The target was the transcriptional regulator BolA from unclassified Gammaproteobacteria.

Target sequence: MNLETEIRNKVIEKFPNAILNLQNESHMHSVPENSETHFKLIIADDSFIDTPRVLRHKMIFSQLGDLMQKFHALALHCYTHEELSKLESEPESPECVKK

Starting minibinder sequence: GESEEEARIDIQRFWDLAVRFDEAPAGELSPEMFQQLRRVFDRLQARAASAGENDAQRFVYNELRPLFRYLERRYRRLRREAQ

Predicted starting complex, target first:
């Protein structure tokens, strides 16, 4: 099973009704072809209602656990369903190509 | 190893401080709270600088850095509003 699938499955365990958009962005960096090193995750779930940004991120990182050791970067965007519906465009990943 | 245990402790401390800082009402945020958070983040940064490219410590630092910068910007804004 590849890392993308493992990440998706772990997130779904905790957030079974979430809207998930998980993308492998490794090709945008100086890495070998077919690498799984850089991901973007957009998640919308109403468990985030009244939840501060840091805690939303902690919930995801805690759920991923040891998987966090298997890749280099996760551009994480956590919304409620209402917050997601108000976006005009997909959030961009931060740059992480250079040291 | 001893170095790995220390890193785990600092990561947990960063989360504890960061969550408390983000949850605190504006009037309860102090320079000491921010300084405690900054000191832990600086240790994480130092460990990442000495780690190998694919080392877990470097990955964790890269994921915690955007959160620290978010809290830093929020703290600086709140200090300006309190003046």
């Amino acid at each position: 099973m590849n890392l993308e699938t493992e990440i998706r499955n772990k997130v779904i365990e905790k957030f079974p009704n979430a809207i998930l958009n998980l993308q492998n962005e490794s090709h945008m960096h100086s890495v070998p072809e077919n690498s799984e090193t850089h991901f973007k995750l957009i998640i919308a779930d109403d468990s985030f209602i009244d939840t501060p940004r840091v805690l939303r991120h902690k919930m995801i990182f805690s759920q991923l656990g040891d998987l966090m050791q298997k890749f280099h970067a996760l551009a994480l965007h956590c919304y409620t369903h209402e917050e997601l519906s108000k976006l005009e465009s997909e959030p961009e990943s931060p740059e992480c190509v250079k040291k | 190893g001893e170095s790995e245990e220390e890193a785990r402790i600092d990561i947990q401390r960063f989360w504890d401080l960061a969550v408390r800082f983000d949850e605190a009402p504006a009037g309860e945020l102090s320079p000491e709270m921010f300084q405690q958070l900054r000191r832990v983040f600086d240790r994480l940064q130092a460990r990442a600088a000495s780690a190998g490219e694919n080392d877990a410590q470097r990955f964790v630092y890269n994921e915690l850095r955007p959160l620290f910068r978010y809290l830093e910007r929020r703290y600086r804004r709140l200090r300006r509003e309190a003046q």

All structures and changes in binding described here were predicted by computation, not measured.

## Candidate 1: D22F and F59H

The replacements were D22F and F59H. Predicted outcome: loss of affinity. In the binder's first helix, D22 had hydrogen-bonded to the backbone of target V54, which a phenyl ring cannot do. In its third helix, F59 had rested against target M68, F71, H72 and A73. The candidate could not be placed reliably on the target, and neither replacement could be singled out. Both were dropped.

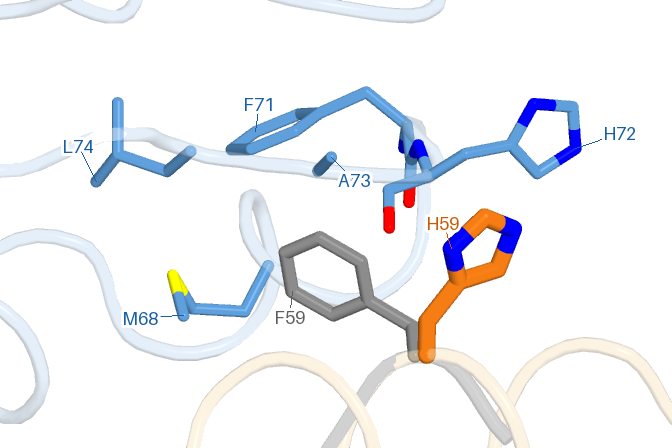
F59H, laid onto the parent's pose near target M68, F71 and H72, with the old side chain gray, the new one orange and target residues blue. Dashes in these pictures mark polar contacts in a single prediction; the text counts only contacts that most of the models share.

## Candidate 2: P66Q and L67E

The P66Q/L67E variant was predicted to engage the target far more strongly than the parent sequence did. Both positions lay in the third helix. Binder P66 had lacked a steady contact, whereas Q66 touched target P94. Binder L67 had only packed against target H57; E67 kept that contact and added a hydrogen bond to H57 and a salt bridge to target R53.

Elsewhere, binder D16 paired with target K58 and binder V19 met target L55, while binder N54 and A56 lost their contacts. An acid plausibly suited this basic patch, and removing proline may have steadied the helix, but the two effects were not separated. This candidate became the parent sequence.

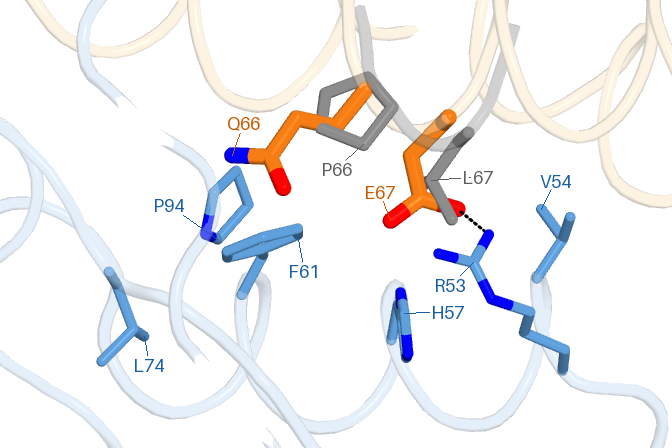
P66Q and L67E with target R53, H57, L74 and P94.

## Candidate 3: R58H

When introduced into this binder, R58H greatly impaired predicted binding. Neither side chain at this third-helix position held a steady contact with the target. Binder D22 and E63 lost hydrogen bonds to the backbone of target R53 and L74, respectively, while some new packing appeared elsewhere. Nothing at the replaced position explained the result, and the parent sequence was retained.

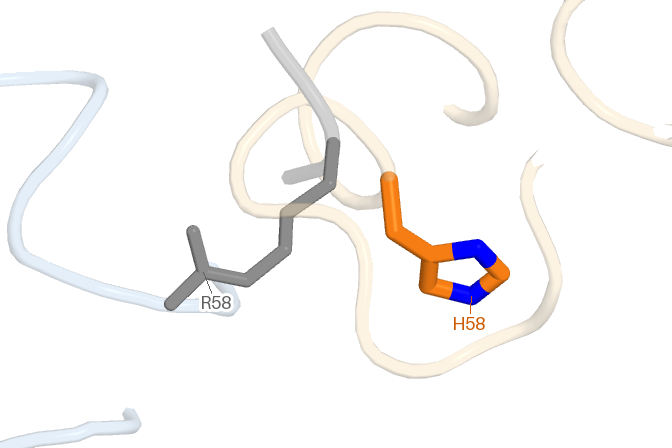
R58H, with no target residue near enough to be drawn.

## Candidate 4: D16M

According to the prediction, D16M left the binder holding the target much less tightly. Binder D16, in the first helix, had formed a salt bridge with target K58. Uncharged methionine could not reproduce it, and no dependable pose emerged, suggesting that the charge pair helped position the binder. D16 was kept.

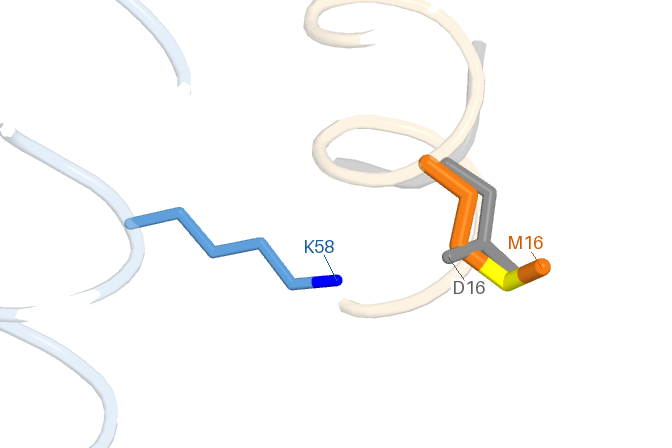
D16M, laid onto the parent's pose beside target K58.

## Candidate 5: V19L and L71A

As a variant of the parent sequence, V19L/L71A was predicted to be a much weaker binder. Binder V19 had packed against target L55 from the first helix, and binder L71 against target V54 from the third. Enlarging one side chain and shortening the other may have spoiled the fit around this hydrophobic patch, though the pose was too uncertain to show how. Neither replacement was kept.

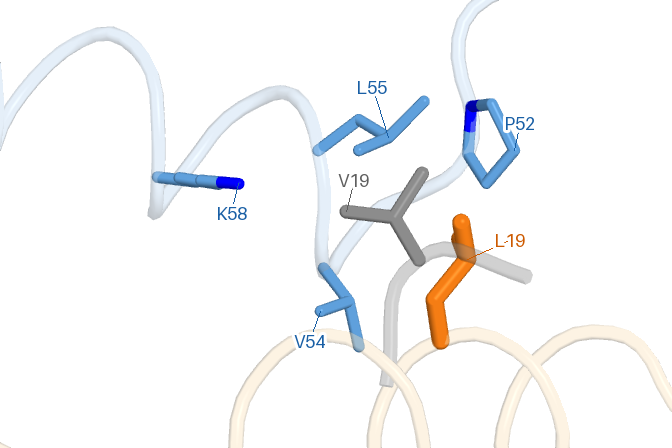
V19L with target P52, V54, L55 and K58.

## Candidate 6: D55S

Here D55S was examined. Predicted binding was enhanced by it. The position lay in the loop before the binder's third helix, and neither aspartate nor serine steadily touched the target. New packing appeared between binder I11 and target F61, binder A56 and target Q69, and binder F59 and target K70. The small, neutral serine may have let the neighboring helix settle differently. D55S joined the parent sequence.

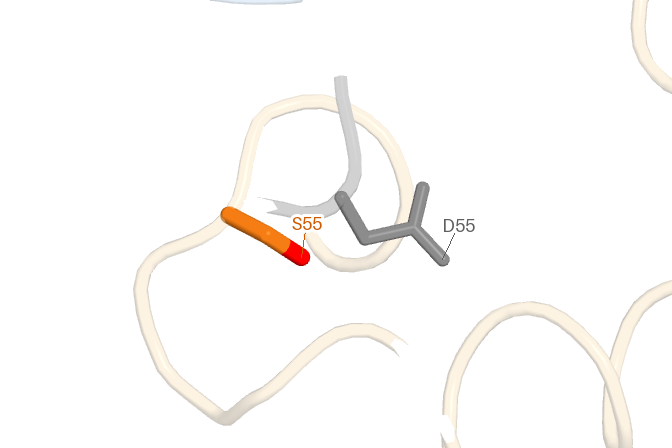
D55S, with no target residue within drawing range.

## Candidate 7: V19F

The replacement was V19F. Predicted outcome: a large loss of affinity. Binder V19 had by then nestled against both V54 and L55 of the target. With phenylalanine there, the binder found no reliable placement. Together with the candidate containing V19L, this suggested little room for a side chain larger than valine, which was retained.

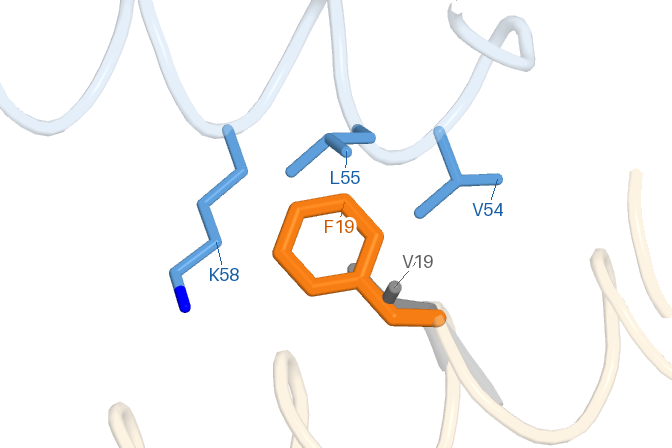
V19F, laid onto the parent's pose near target V54, L55 and K58.

## Candidate 8: R58H

The R58H variant, now carrying S55, was predicted to engage the target more strongly than the parent sequence did. Again, neither arginine nor histidine made a steady target contact, so the contacts offered no explanation. The reversal from candidate 3 could have reflected the nearby D55S replacement or variability in the prediction. R58H was carried forward.

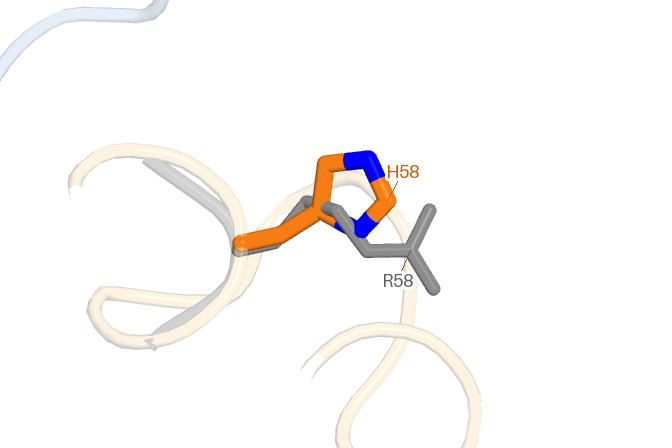
R58H, with no target residue close enough to appear.

## Candidate 9: E63A and Y70E

When introduced together, E63A and Y70E impaired predicted binding. Binder E63 had lain across target F61, M68 and L74, whereas alanine reached only F61. Farther along the third helix, Y70 had covered target R53 and V54, whereas glutamate touched only R53. Binder Q66 also lost a hydrogen bond to the backbone of target L74, and binder L71 lost target V54. Reduced packing was a plausible cause, but it could not be assigned to one replacement. Both were discarded.

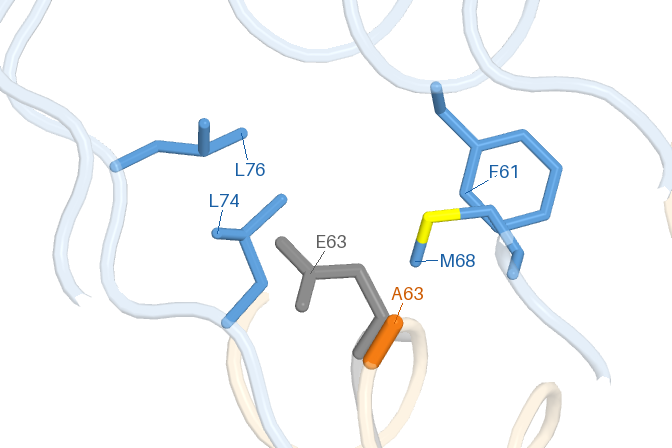
E63A with target F61, M68, L74 and L76.

## Candidate 10: Y70E

On its own, Y70E was expected to leave the binder holding the target less tightly. The glutamate only grazed target R53, forming no salt bridge, and both it and neighboring binder L71 were out of contact with target V54. The tyrosine ring probably supplied a broad packing surface that an opposite charge could not replace. Y70E alone thus produced a loss like that of candidate 9, leaving the effect of E63A unresolved. Y70 stayed.

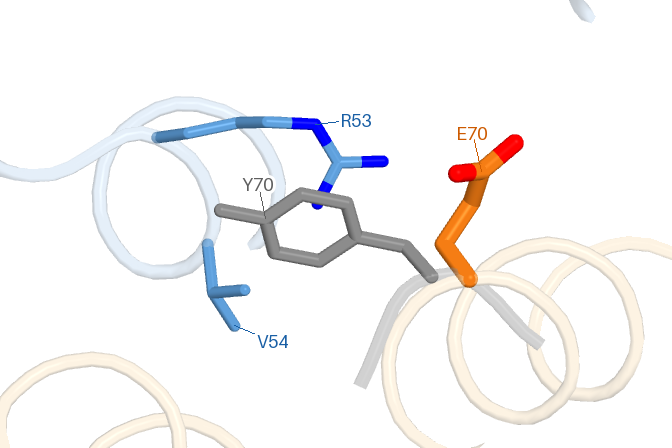
Y70E with target R53 and V54.

## Candidate 11: N62A

As a variant of the parent sequence, N62A was a weaker binder in the prediction. Binder N62, in the third helix, had hydrogen-bonded to the backbone of H72 in a target loop. Alanine, lacking the side-chain amide, only brushed that residue. The missing hydrogen bond was the likely cause, and N62 was retained.

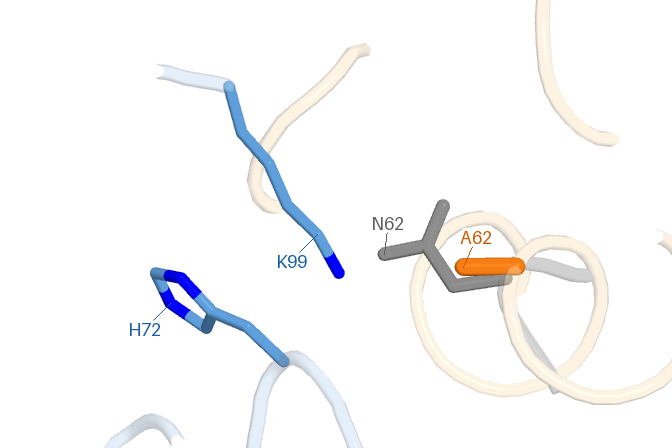
N62A with target H72 and K99.

## Candidate 12: L71A

Here L71A was examined alone. Predicted binding was greatly diminished by it. Binder L71 had packed against target V54, but alanine made no steady contact, and the pose shifted. Binder I11 lost target F61, and binder W15 lost target H57. Binder D22 gained a salt bridge to target R53 but gave up its hydrogen bond to the backbone of target V54. Leucine's bulk therefore seemed to help seat the whole binder, and it was kept.

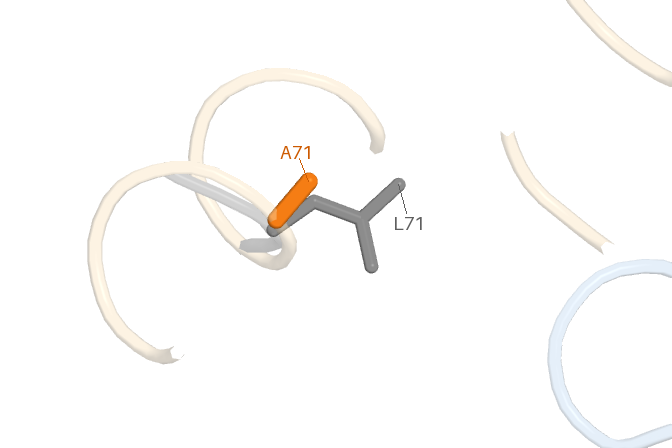
L71A, with the old binder laid onto the new pose and no target residue near enough to be drawn.

## Candidate 13: D16A and Y70E

The replacements were D16A and Y70E. Predicted outcome: a large loss of affinity. They removed the acid that had paired with target K58 and the ring that had covered target R53 and V54, and no trustworthy pose remained. The loss exceeded that of Y70E alone and, like D16M, pointed to a need for the acid at binder position 16. The parent sequence stood.

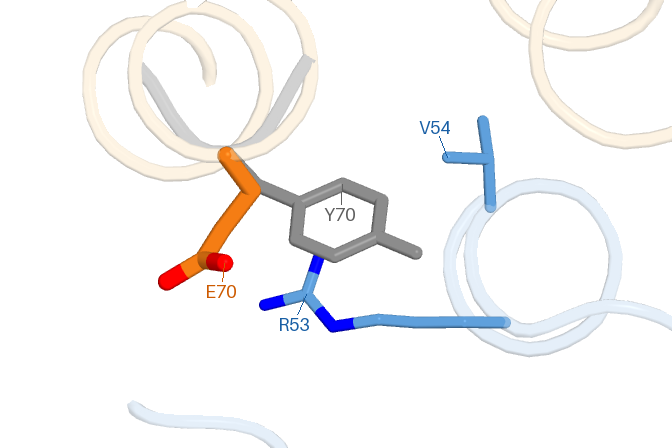
Y70E, laid onto the parent's pose near target R53 and V54.

## Candidate 14: E6A

The E6A variant was predicted to engage the target about as strongly as the parent sequence did. Neither side chain at this early position in the first helix had a steady target contact, consistent with a minor role in recognition. The replacement was not adopted.

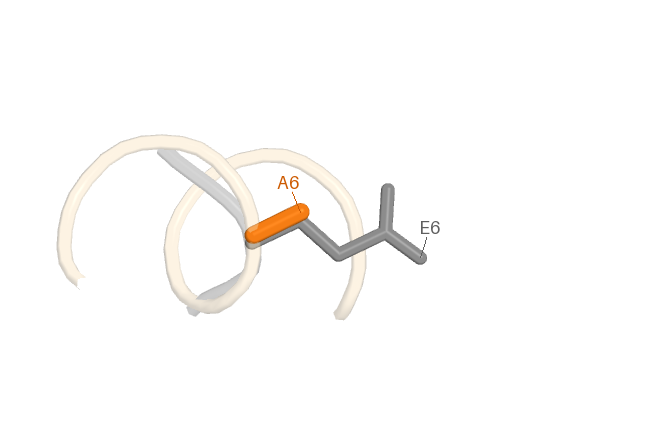
E6A, with no target residue in drawing range.

## Candidate 15: F59A

When introduced into this binder, F59A had little effect on predicted binding. Binder F59 had packed along target Q69, K70, F71 and H72. Alanine touched target M68, F71 and H72, and its backbone hydrogen-bonded to the backbone of the latter two. These bonds may have offset the missing ring and the packing lost by binder E23, E63 and L64. F59 remained in the parent sequence.

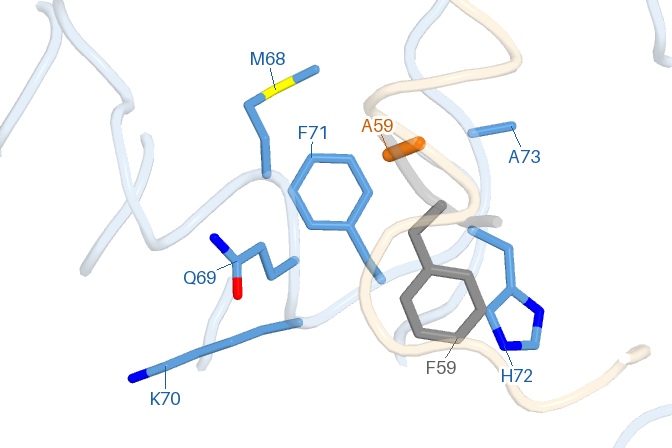
F59A with target M68, Q69, K70, F71 and H72.

## Candidate 16: N62A and Y70E

In the prediction, N62A with Y70E left the binder holding the target much less tightly. Binder A62 scarcely reached target H72, and binder E70 scarcely reached target R53. Binder Q66 lost its hydrogen bond to the backbone of target L74, binder F59 lost target K70, and binder E63 exchanged target F61 for A73. The two losses seen separately appeared to compound along the third helix. Neither replacement was kept.

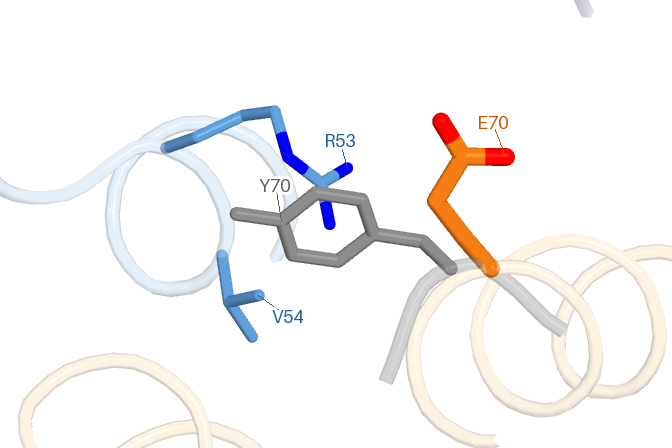
Y70E beside target R53 and V54.

## Candidate 17: I11K

As a variant of the parent sequence, I11K was predicted to be a far weaker binder. Binder I11 had packed against target F61 from the first helix, whereas lysine made no steady contact. Binder V60 also lost target F61, and binder A56 and F59 lost target Q69 and K70, respectively. A charged side chain probably fitted poorly in the hydrophobic cluster around the target's ring. I11 was retained.

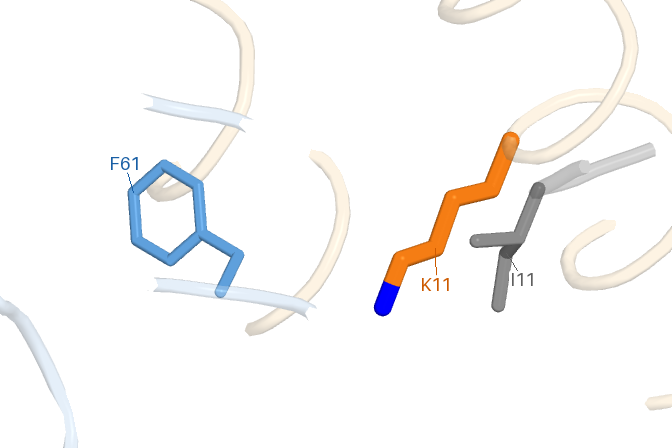
I11K with target F61.

## The resulting design

The best design was candidate 8, carrying D55S, R58H, P66Q and L67E. It had a confidently modelled interface and was predicted to bind far more strongly than the starting binder.

Final sequence: GESEEEARIDIQRFWDLAVRFDEAPAGELSPEMFQQLRRVFDRLQARAASAGENSAQHFVYNELRQEFRYLERRYRRLRREAQ

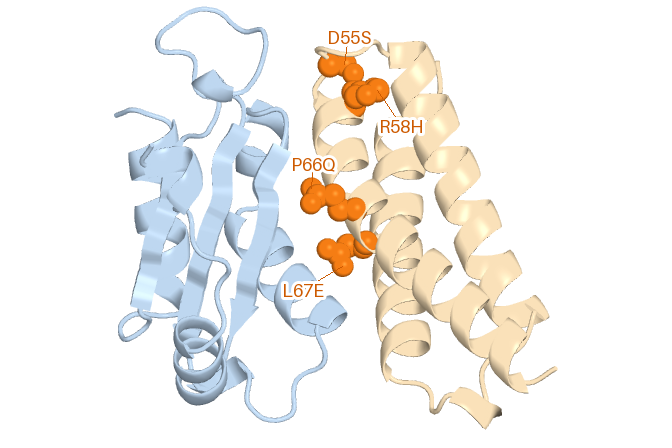
The whole final complex, with the target pale blue, the binder pale orange and side chains that differ from the start as orange spheres.

## What the predictions favored

The predictions favored hydrophobic cover for the target helix bearing V54, L55 and F61. Around V54 and L55, the binder needed a compact V19, a full-length L71 and the ring of Y70. Target F61 was surrounded by binder I11, V60, L64 and the side chain of E63. Binder W15 spanned both patches, although it was never varied.

Polar contacts complemented this packing. An acid at binder position 16 paired with target K58, and binder E67 hydrogen-bonded to target H57; its earlier salt bridge to target R53 was absent from the final model. Side chains able to hydrogen-bond to the target backbone served at binder D22 (to R53 and V54), N62 (to H72) and Q66 (to L74), though only N62 was tested alone. Binder positions 6 and 59 tolerated alanine, while S55 and H58 helped without steady target contacts, the latter only once S55 was present.

The changes to avoid were extra bulk at binder position 19, lysine at 11, loss of the acid at 16, alanine at 62 or 71, and glutamate in place of the ring at 70.